Student: Which surface of the target, a DUF2487 domain-containing protein from Bacillus, does this 89-residue minibinder cover?

The target sequence: MIWNGRDARLYQQEKSFIDSAVIPLLPIDFGNEMRRSASQGEYIQLFSSCLEKQFRGRIMLFPAIVYLSQEITDEKSSLLNRWSDLLHEEGFMHLFFITSDANWKSRESQLKGTLIWLPATPMEDMDDSFKYDFIENQVKQYVHKILEKWEKQ

The starting binder: MTREERKNARLLSALAEAAEWAREDIAPEFHELYDEVIRLILRARDRDPSRESLNNAMFLIIAALALSLGVRFGYDAQEEFAKAKKKLS

Modelled complex:
């Protein structure tokens, strides 16, 4: 399921099956880092979409949390953990934060959820067929990590 | 160089850049791994920008990511890396 009105209506009927939340984390940078920031955002959103399609029927893909890259602090970790608590109360037993922002990798132990971190990949120089082939193969590497988390229930 | 080879060379350049971006954010103990990945991809771009080279370069960087990120449970990233490296060498 994805975050739109139609799927939200269906979610109320499918709650017992939709037990996992996918939450993209997108840093924004300007100046010399703008291209990398925008490419990172494109890549992470495509990866998250491919992941949702792979596990359709168990995953809700949420809108991305967007932030200025220089503002990652312990306070943002606490904010994400409040999101985790509320999502868990709603019935999302497994929370997956997906990002290319290395600052979250250094704070992984502070998060209530599973961090899926992968380096940014330039998207603008790849044609559509090649970039989707790359992303599908990259998602395959993370299938086992997700299955492992589901088995630890 | 044919039109297809020019397109593949451009995609190989994009993959080399992806490896450079990964290297910047990955733990230093993996920097030599990515330096080798970048070198092999750029060599393929310059010497044999075939569809086969492009596929092998894609799997090389994916295997390098699996090795450096520890996402290889149920997947032999070392074996896939060696296979892709051999095909690009």

Tutor: The binder's first and third helices cover the target's strand and loop from Trp117 to Asp127, the helix bearing Phe130, Phe134 and Gln141, and a helical patch around Arg36. All structures and binding outcomes here are computed predictions, with nothing measured in an assay. Each variant is compared with the reference, the best design so far, initially the starting binder.

Student: What about glutamate in place of the binder's Ala22, with phenylalanine in place of Asp25?

Tutor: This first-helix pair is predicted to diminish binding. Glu22 still touches the target's Pro119, but Phe25 gives up the salt bridge to the target's Arg36. Losing that bridge or putting a charge against proline could each be costly.

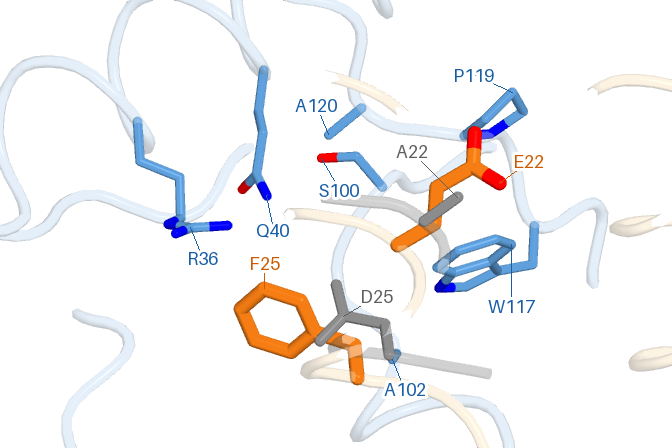
Phenylalanine in place of Asp25 and glutamate in place of Ala22, with old side chains gray, new ones orange, and target residues including Arg36, Trp117 and Pro119 blue. Only one of the repeated predictions is pictured each time, with dashes for its possible hydrogen bonds; the text goes by what most predictions agree on, which may be fewer bonds.

Student: And arginine in place of Ile26, with tyrosine in place of Leu69?

Tutor: That variant underperforms in silico. Both positions, in a loop and the third helix respectively, still meet the target's Trp117, and Tyr69 also reaches its Pro119. This nonpolar patch may prefer purely hydrocarbon partners.

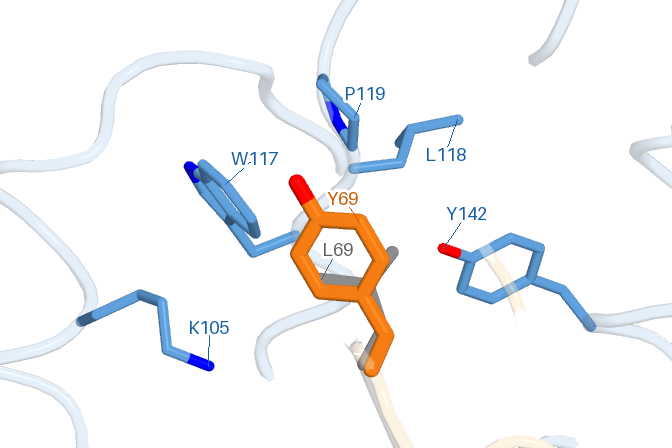
Tyrosine in place of Leu69, near the target's Trp117 and Pro119.

Student: What about arginine in place of Met58 and glutamate in place of Val71?

Tutor: Predicted binding is about the same. Arg58, in the third helix, stays against the target's Phe130 and Phe134, perhaps because its long stem mimics methionine. In the loop, Glu71 loses valine's contact with the target's Tyr142 and finds no stable partner. Neither substitution is kept.

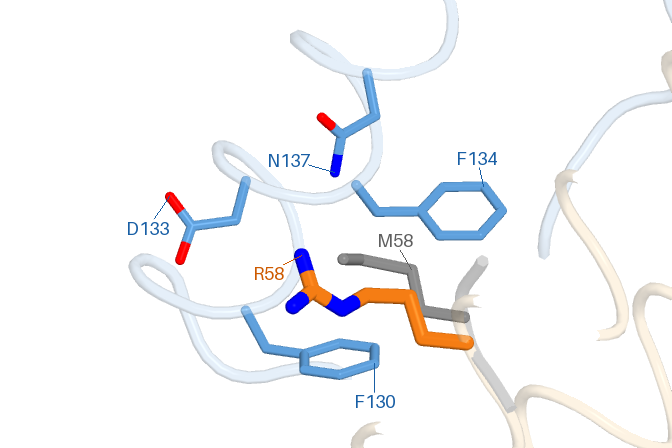
Arginine in place of Met58, near the target's Phe130, Asp133 and Phe134.

Student: How does leucine in place of Ala14 fare?

Tutor: It is predicted to bind far worse. This first-helix position trades the target's Met126 for its Asp125. In this setting, the larger side chain seems to be steered toward a charged neighbor that suits it poorly.

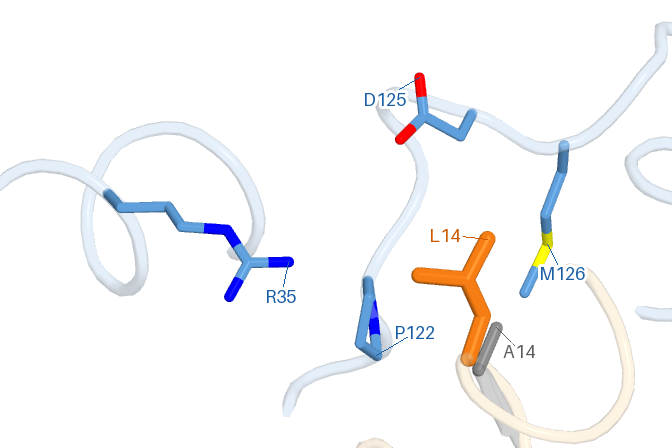
Leucine in place of Ala14, near the target's Asp125 and Met126.

Student: And leucine in place of Ala22?

Tutor: The calculation strongly disfavors it. Leucine touches only the target's Pro119, as alanine does, while the binder's Trp21 loses contact with the target's Ala120. Extra bulk probably disturbs the helix's fit against the loop.

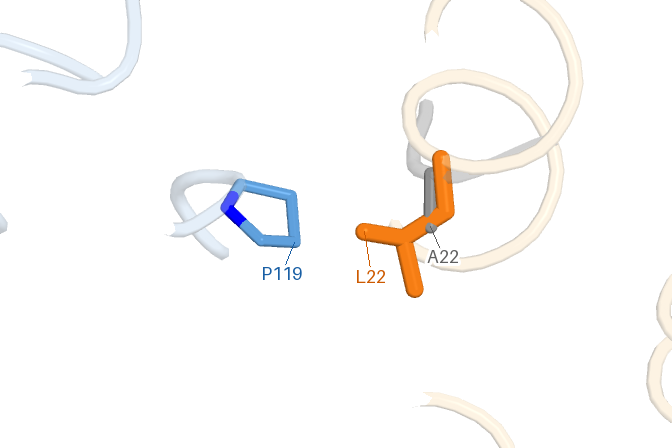
Leucine in place of Ala22, beside the target's Pro119.

Student: What about glycine in place of Ala18?

Tutor: It is predicted to boost binding greatly, and this variant becomes the reference. Alanine rests on the target's Thr121, whereas glycine only grazes Ala120, Thr121 and Pro122. The binder's Asp25 also gains a backbone hydrogen bond with the target's Lys105. Glycine usually destabilizes a helix, but removing the methyl group may let this one settle against the target's loop.

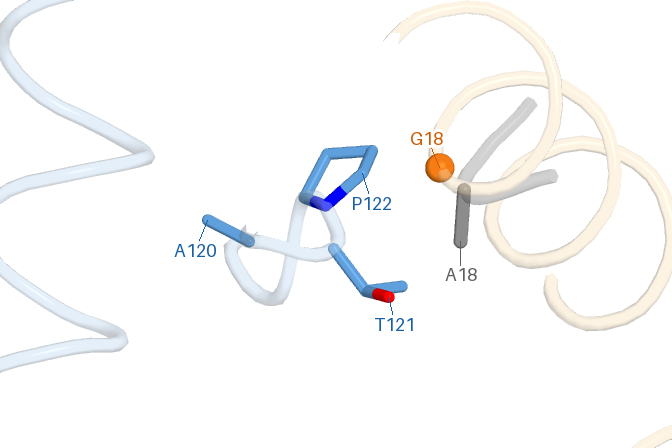
Glycine in place of Ala18, beside the target's Ala120, Thr121 and Pro122.

Student: And valine in place of Ala14, with glutamate in place of Leu65?

Tutor: The variant performs about equally in silico, so the reference stays. Val14 rests on the target's Pro122. Glu65, in the third helix, keeps contact with the target's Pro119 and hydrogen-bonds to its Gln138 and Tyr142. Those bonds may merely repay the cost of taking a charge out of water.

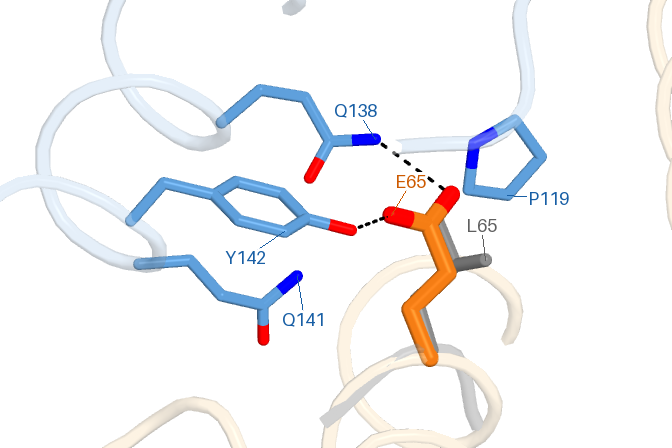
Glutamate in place of Leu65, near the target's Pro119, Gln138 and Tyr142.

Student: What about tryptophan in place of Ala22 and tyrosine in place of Met58?

Tutor: Together they are predicted to diminish binding sharply. Trp22 adds contacts with the target's Ala120 and Phe134, and both new residues form hydrogen bonds, Tyr58 with the target's Asp133 and Asn137. Yet the binder's Ile62 leaves the target's Asn137 and Gln141. The rings may wedge the surfaces apart, consistent with leucine at position 22, though their effects cannot be separated.

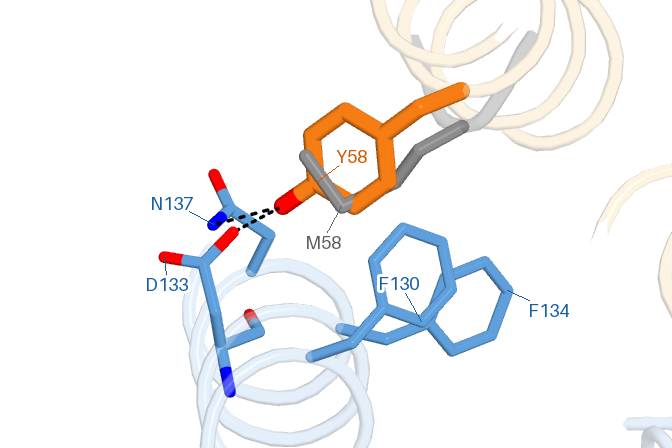
Tyrosine in place of Met58, near the target's Phe130, Asp133, Phe134 and Asn137.

Student: How does leucine in place of Ala66 fare?

Tutor: It is predicted to bind worse. This third-helix position presses more fully on the target's Gln141, but the binder's Val71 loses both that residue and Tyr142. Leucine may crowd out the binder's own loop.

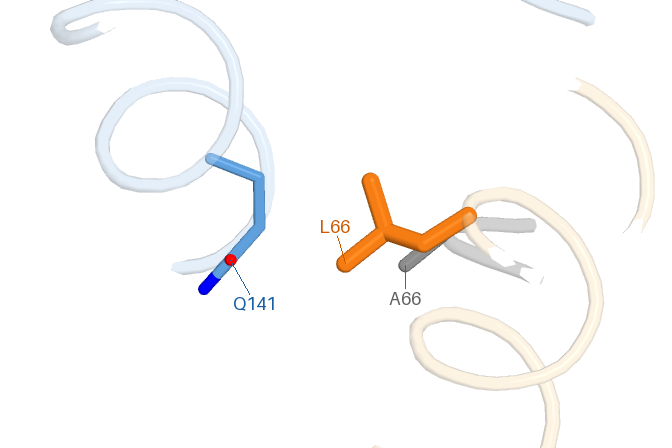
Leucine in place of Ala66, beside the target's Gln141.

Student: And lysine in place of Phe59, with leucine in place of Ile62?

Tutor: The calculation shows little change, and neither is carried forward. Phe59 only brushes the target's Asn137, so lysine has little to lose. Leu62 adds contact with the target's Gln138 and a backbone hydrogen bond with its Gln141, while Met58, on the same binder helix, leaves the target's Phe130. Gains and losses may cancel.

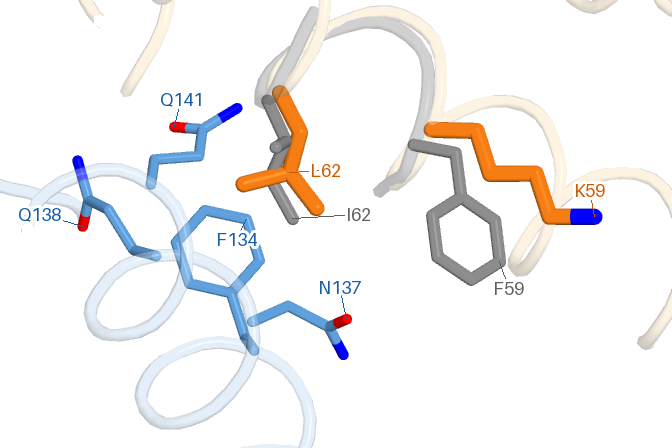
Leucine in place of Ile62 and lysine in place of Phe59, near the target's Asn137, Gln138 and Gln141.

Student: What about leucine in place of Ala14, now with aspartate in place of Arg72?

Tutor: This variant outperforms the reference in silico and replaces it. Leu14 lies against the target's Pro122 and Met126, nonpolar partners that alanine only skims. Loop position 72 stays marginal, near the target's His144, while neighboring Phe73 gains the target's Tyr142. Leucine alone is strongly disfavored in the starting binder, so Gly18 may alter where it lands, but Asp72 could also contribute.

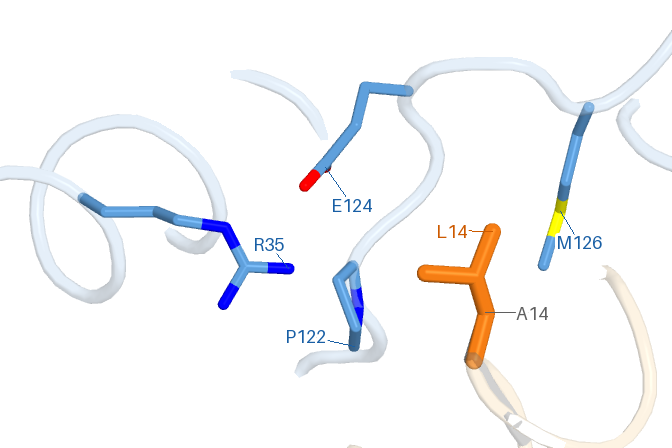
Leucine in place of Ala14, near the target's Pro122, Glu124 and Met126.

Student: And arginine in place of Trp21, with glutamate in place of Phe73?

Tutor: The pair is predicted to bind far worse. In the reference, Trp21 on the first helix spans the target's Arg36, Ser39, Thr121 and Pro122, while Phe73 covers its Gln141 and Tyr142. The variant cannot be placed reliably, so its contacts are unknown. Removing both rings may take away an anchor.

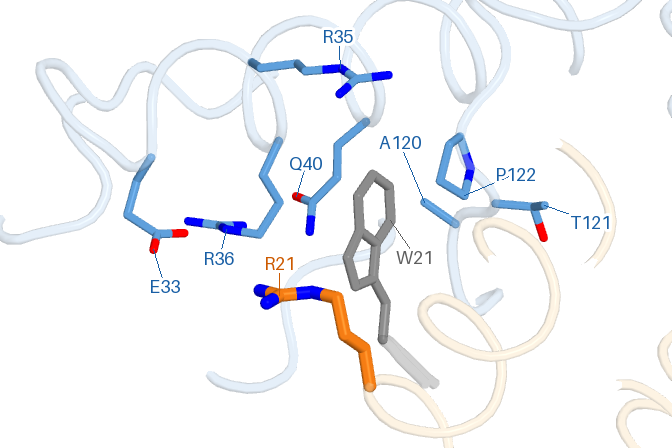
Arginine in place of Trp21, with the target's Arg35, Arg36, Thr121 and Pro122.

Student: What about glutamine in place of Trp21 and tyrosine in place of Gly74?

Tutor: It underperforms badly in silico, again without a trustworthy placement. Gly74, in the loop, hardly meets the target's His144 in the reference. Losing tryptophan's broad face is a plausible cause, although tyrosine might also strain the loop.

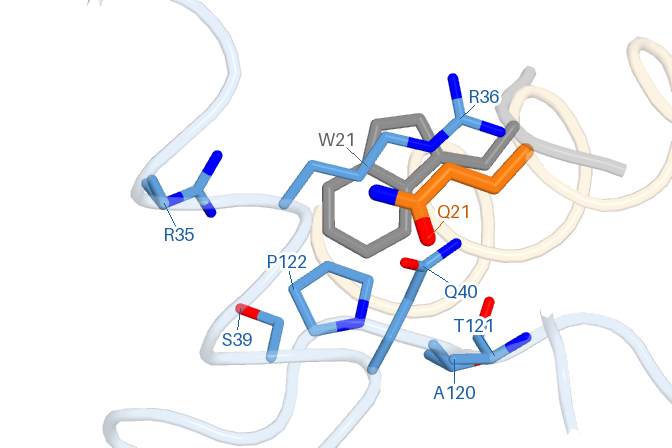
Glutamine in place of Trp21, laid onto the reference's pose near the target's Arg36, Ser39 and Pro122.

Student: And glutamate in place of Phe73 by itself?

Tutor: Predicted binding is roughly unchanged, so Phe73 stays. Glutamate trades the target's Gln141 and Tyr142 for its His144. That tolerance points to the change at Trp21 as the main liability when arginine and this glutamate come together.

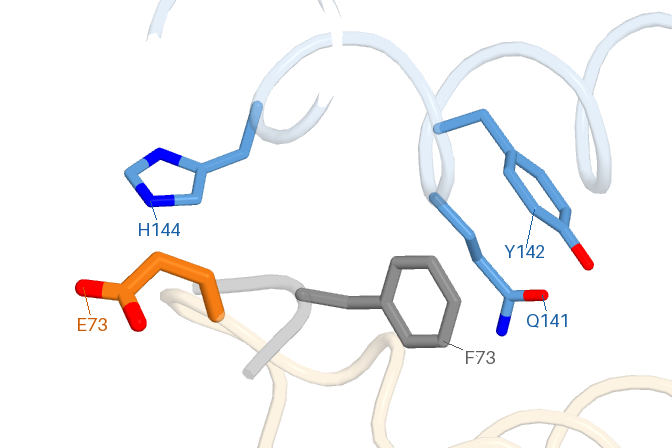
Glutamate in place of Phe73, near the target's Gln141, Tyr142 and His144.

Student: What about alanine in place of Leu11, with glutamate in place of Val71?

Tutor: The calculation favors this variant, which becomes the reference. Ala11, in the first helix, gives up the target's Phe130 and only grazes its Met126. Val71 has no stable partner by this stage, whereas Glu71 forms a salt bridge with the target's Lys145. That bridge may help, but it is absent from the earlier, neutral variant containing Glu71, and neither substitution is isolated.

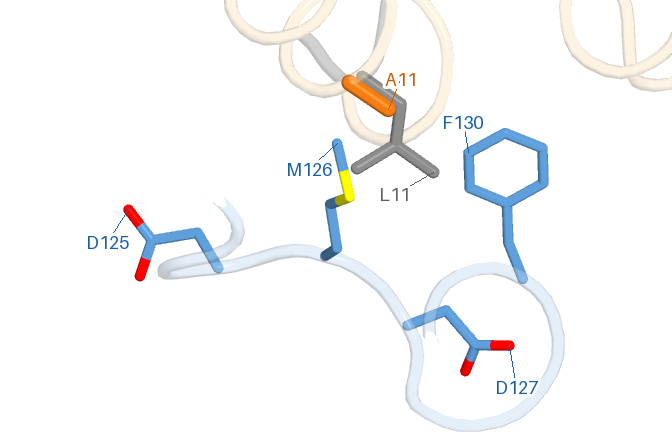
Alanine in place of Leu11, near the target's Met126 and Phe130.

Student: Which design is best overall?

Tutor: The one carrying Ala11, Leu14, Gly18, Glu71 and Asp72. It is predicted to bind far better than the starting binder, with a confidently modelled interface.

Its sequence: MTREERKNARALSLLAEGAEWAREDIAPEFHELYDEVIRLILRARDRDPSRESLNNAMFLIIAALALSLGEDFGYDAQEEFAKAKKKLS

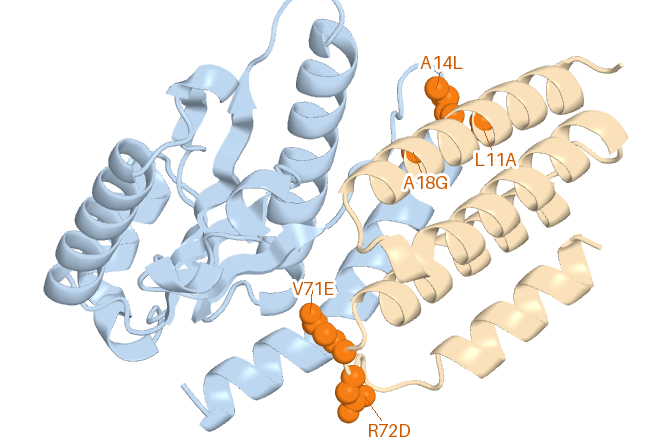
The whole final complex, with the target pale blue, the binder pale orange and side chains that differ from the start as orange spheres.

Student: So what does this target want from a binder?

Tutor: The predictions favor a first helix that fits closely against the target's loop, with glycine at 18, alanine at 22 and a broad tryptophan at 21. Leucine at 14 is favored only alongside Gly18 and Asp72. The binder's nonpolar Leu15, Leu54, Met58 and Ile61 cover the target's Phe130 and Phe134, while its Ile26, Leu65 and Leu69 cover Trp117 and Pro119. Acidic binder residues meet the target's positive charges: Glu17 with Arg35, Glu24 and Asp25 with Arg36, and Glu71 with Lys145. The predictions disfavor bulk at 22 or 66, along with the paired substitutions that remove Trp21, remove Asp25 or put more polar groups against the target's Trp117.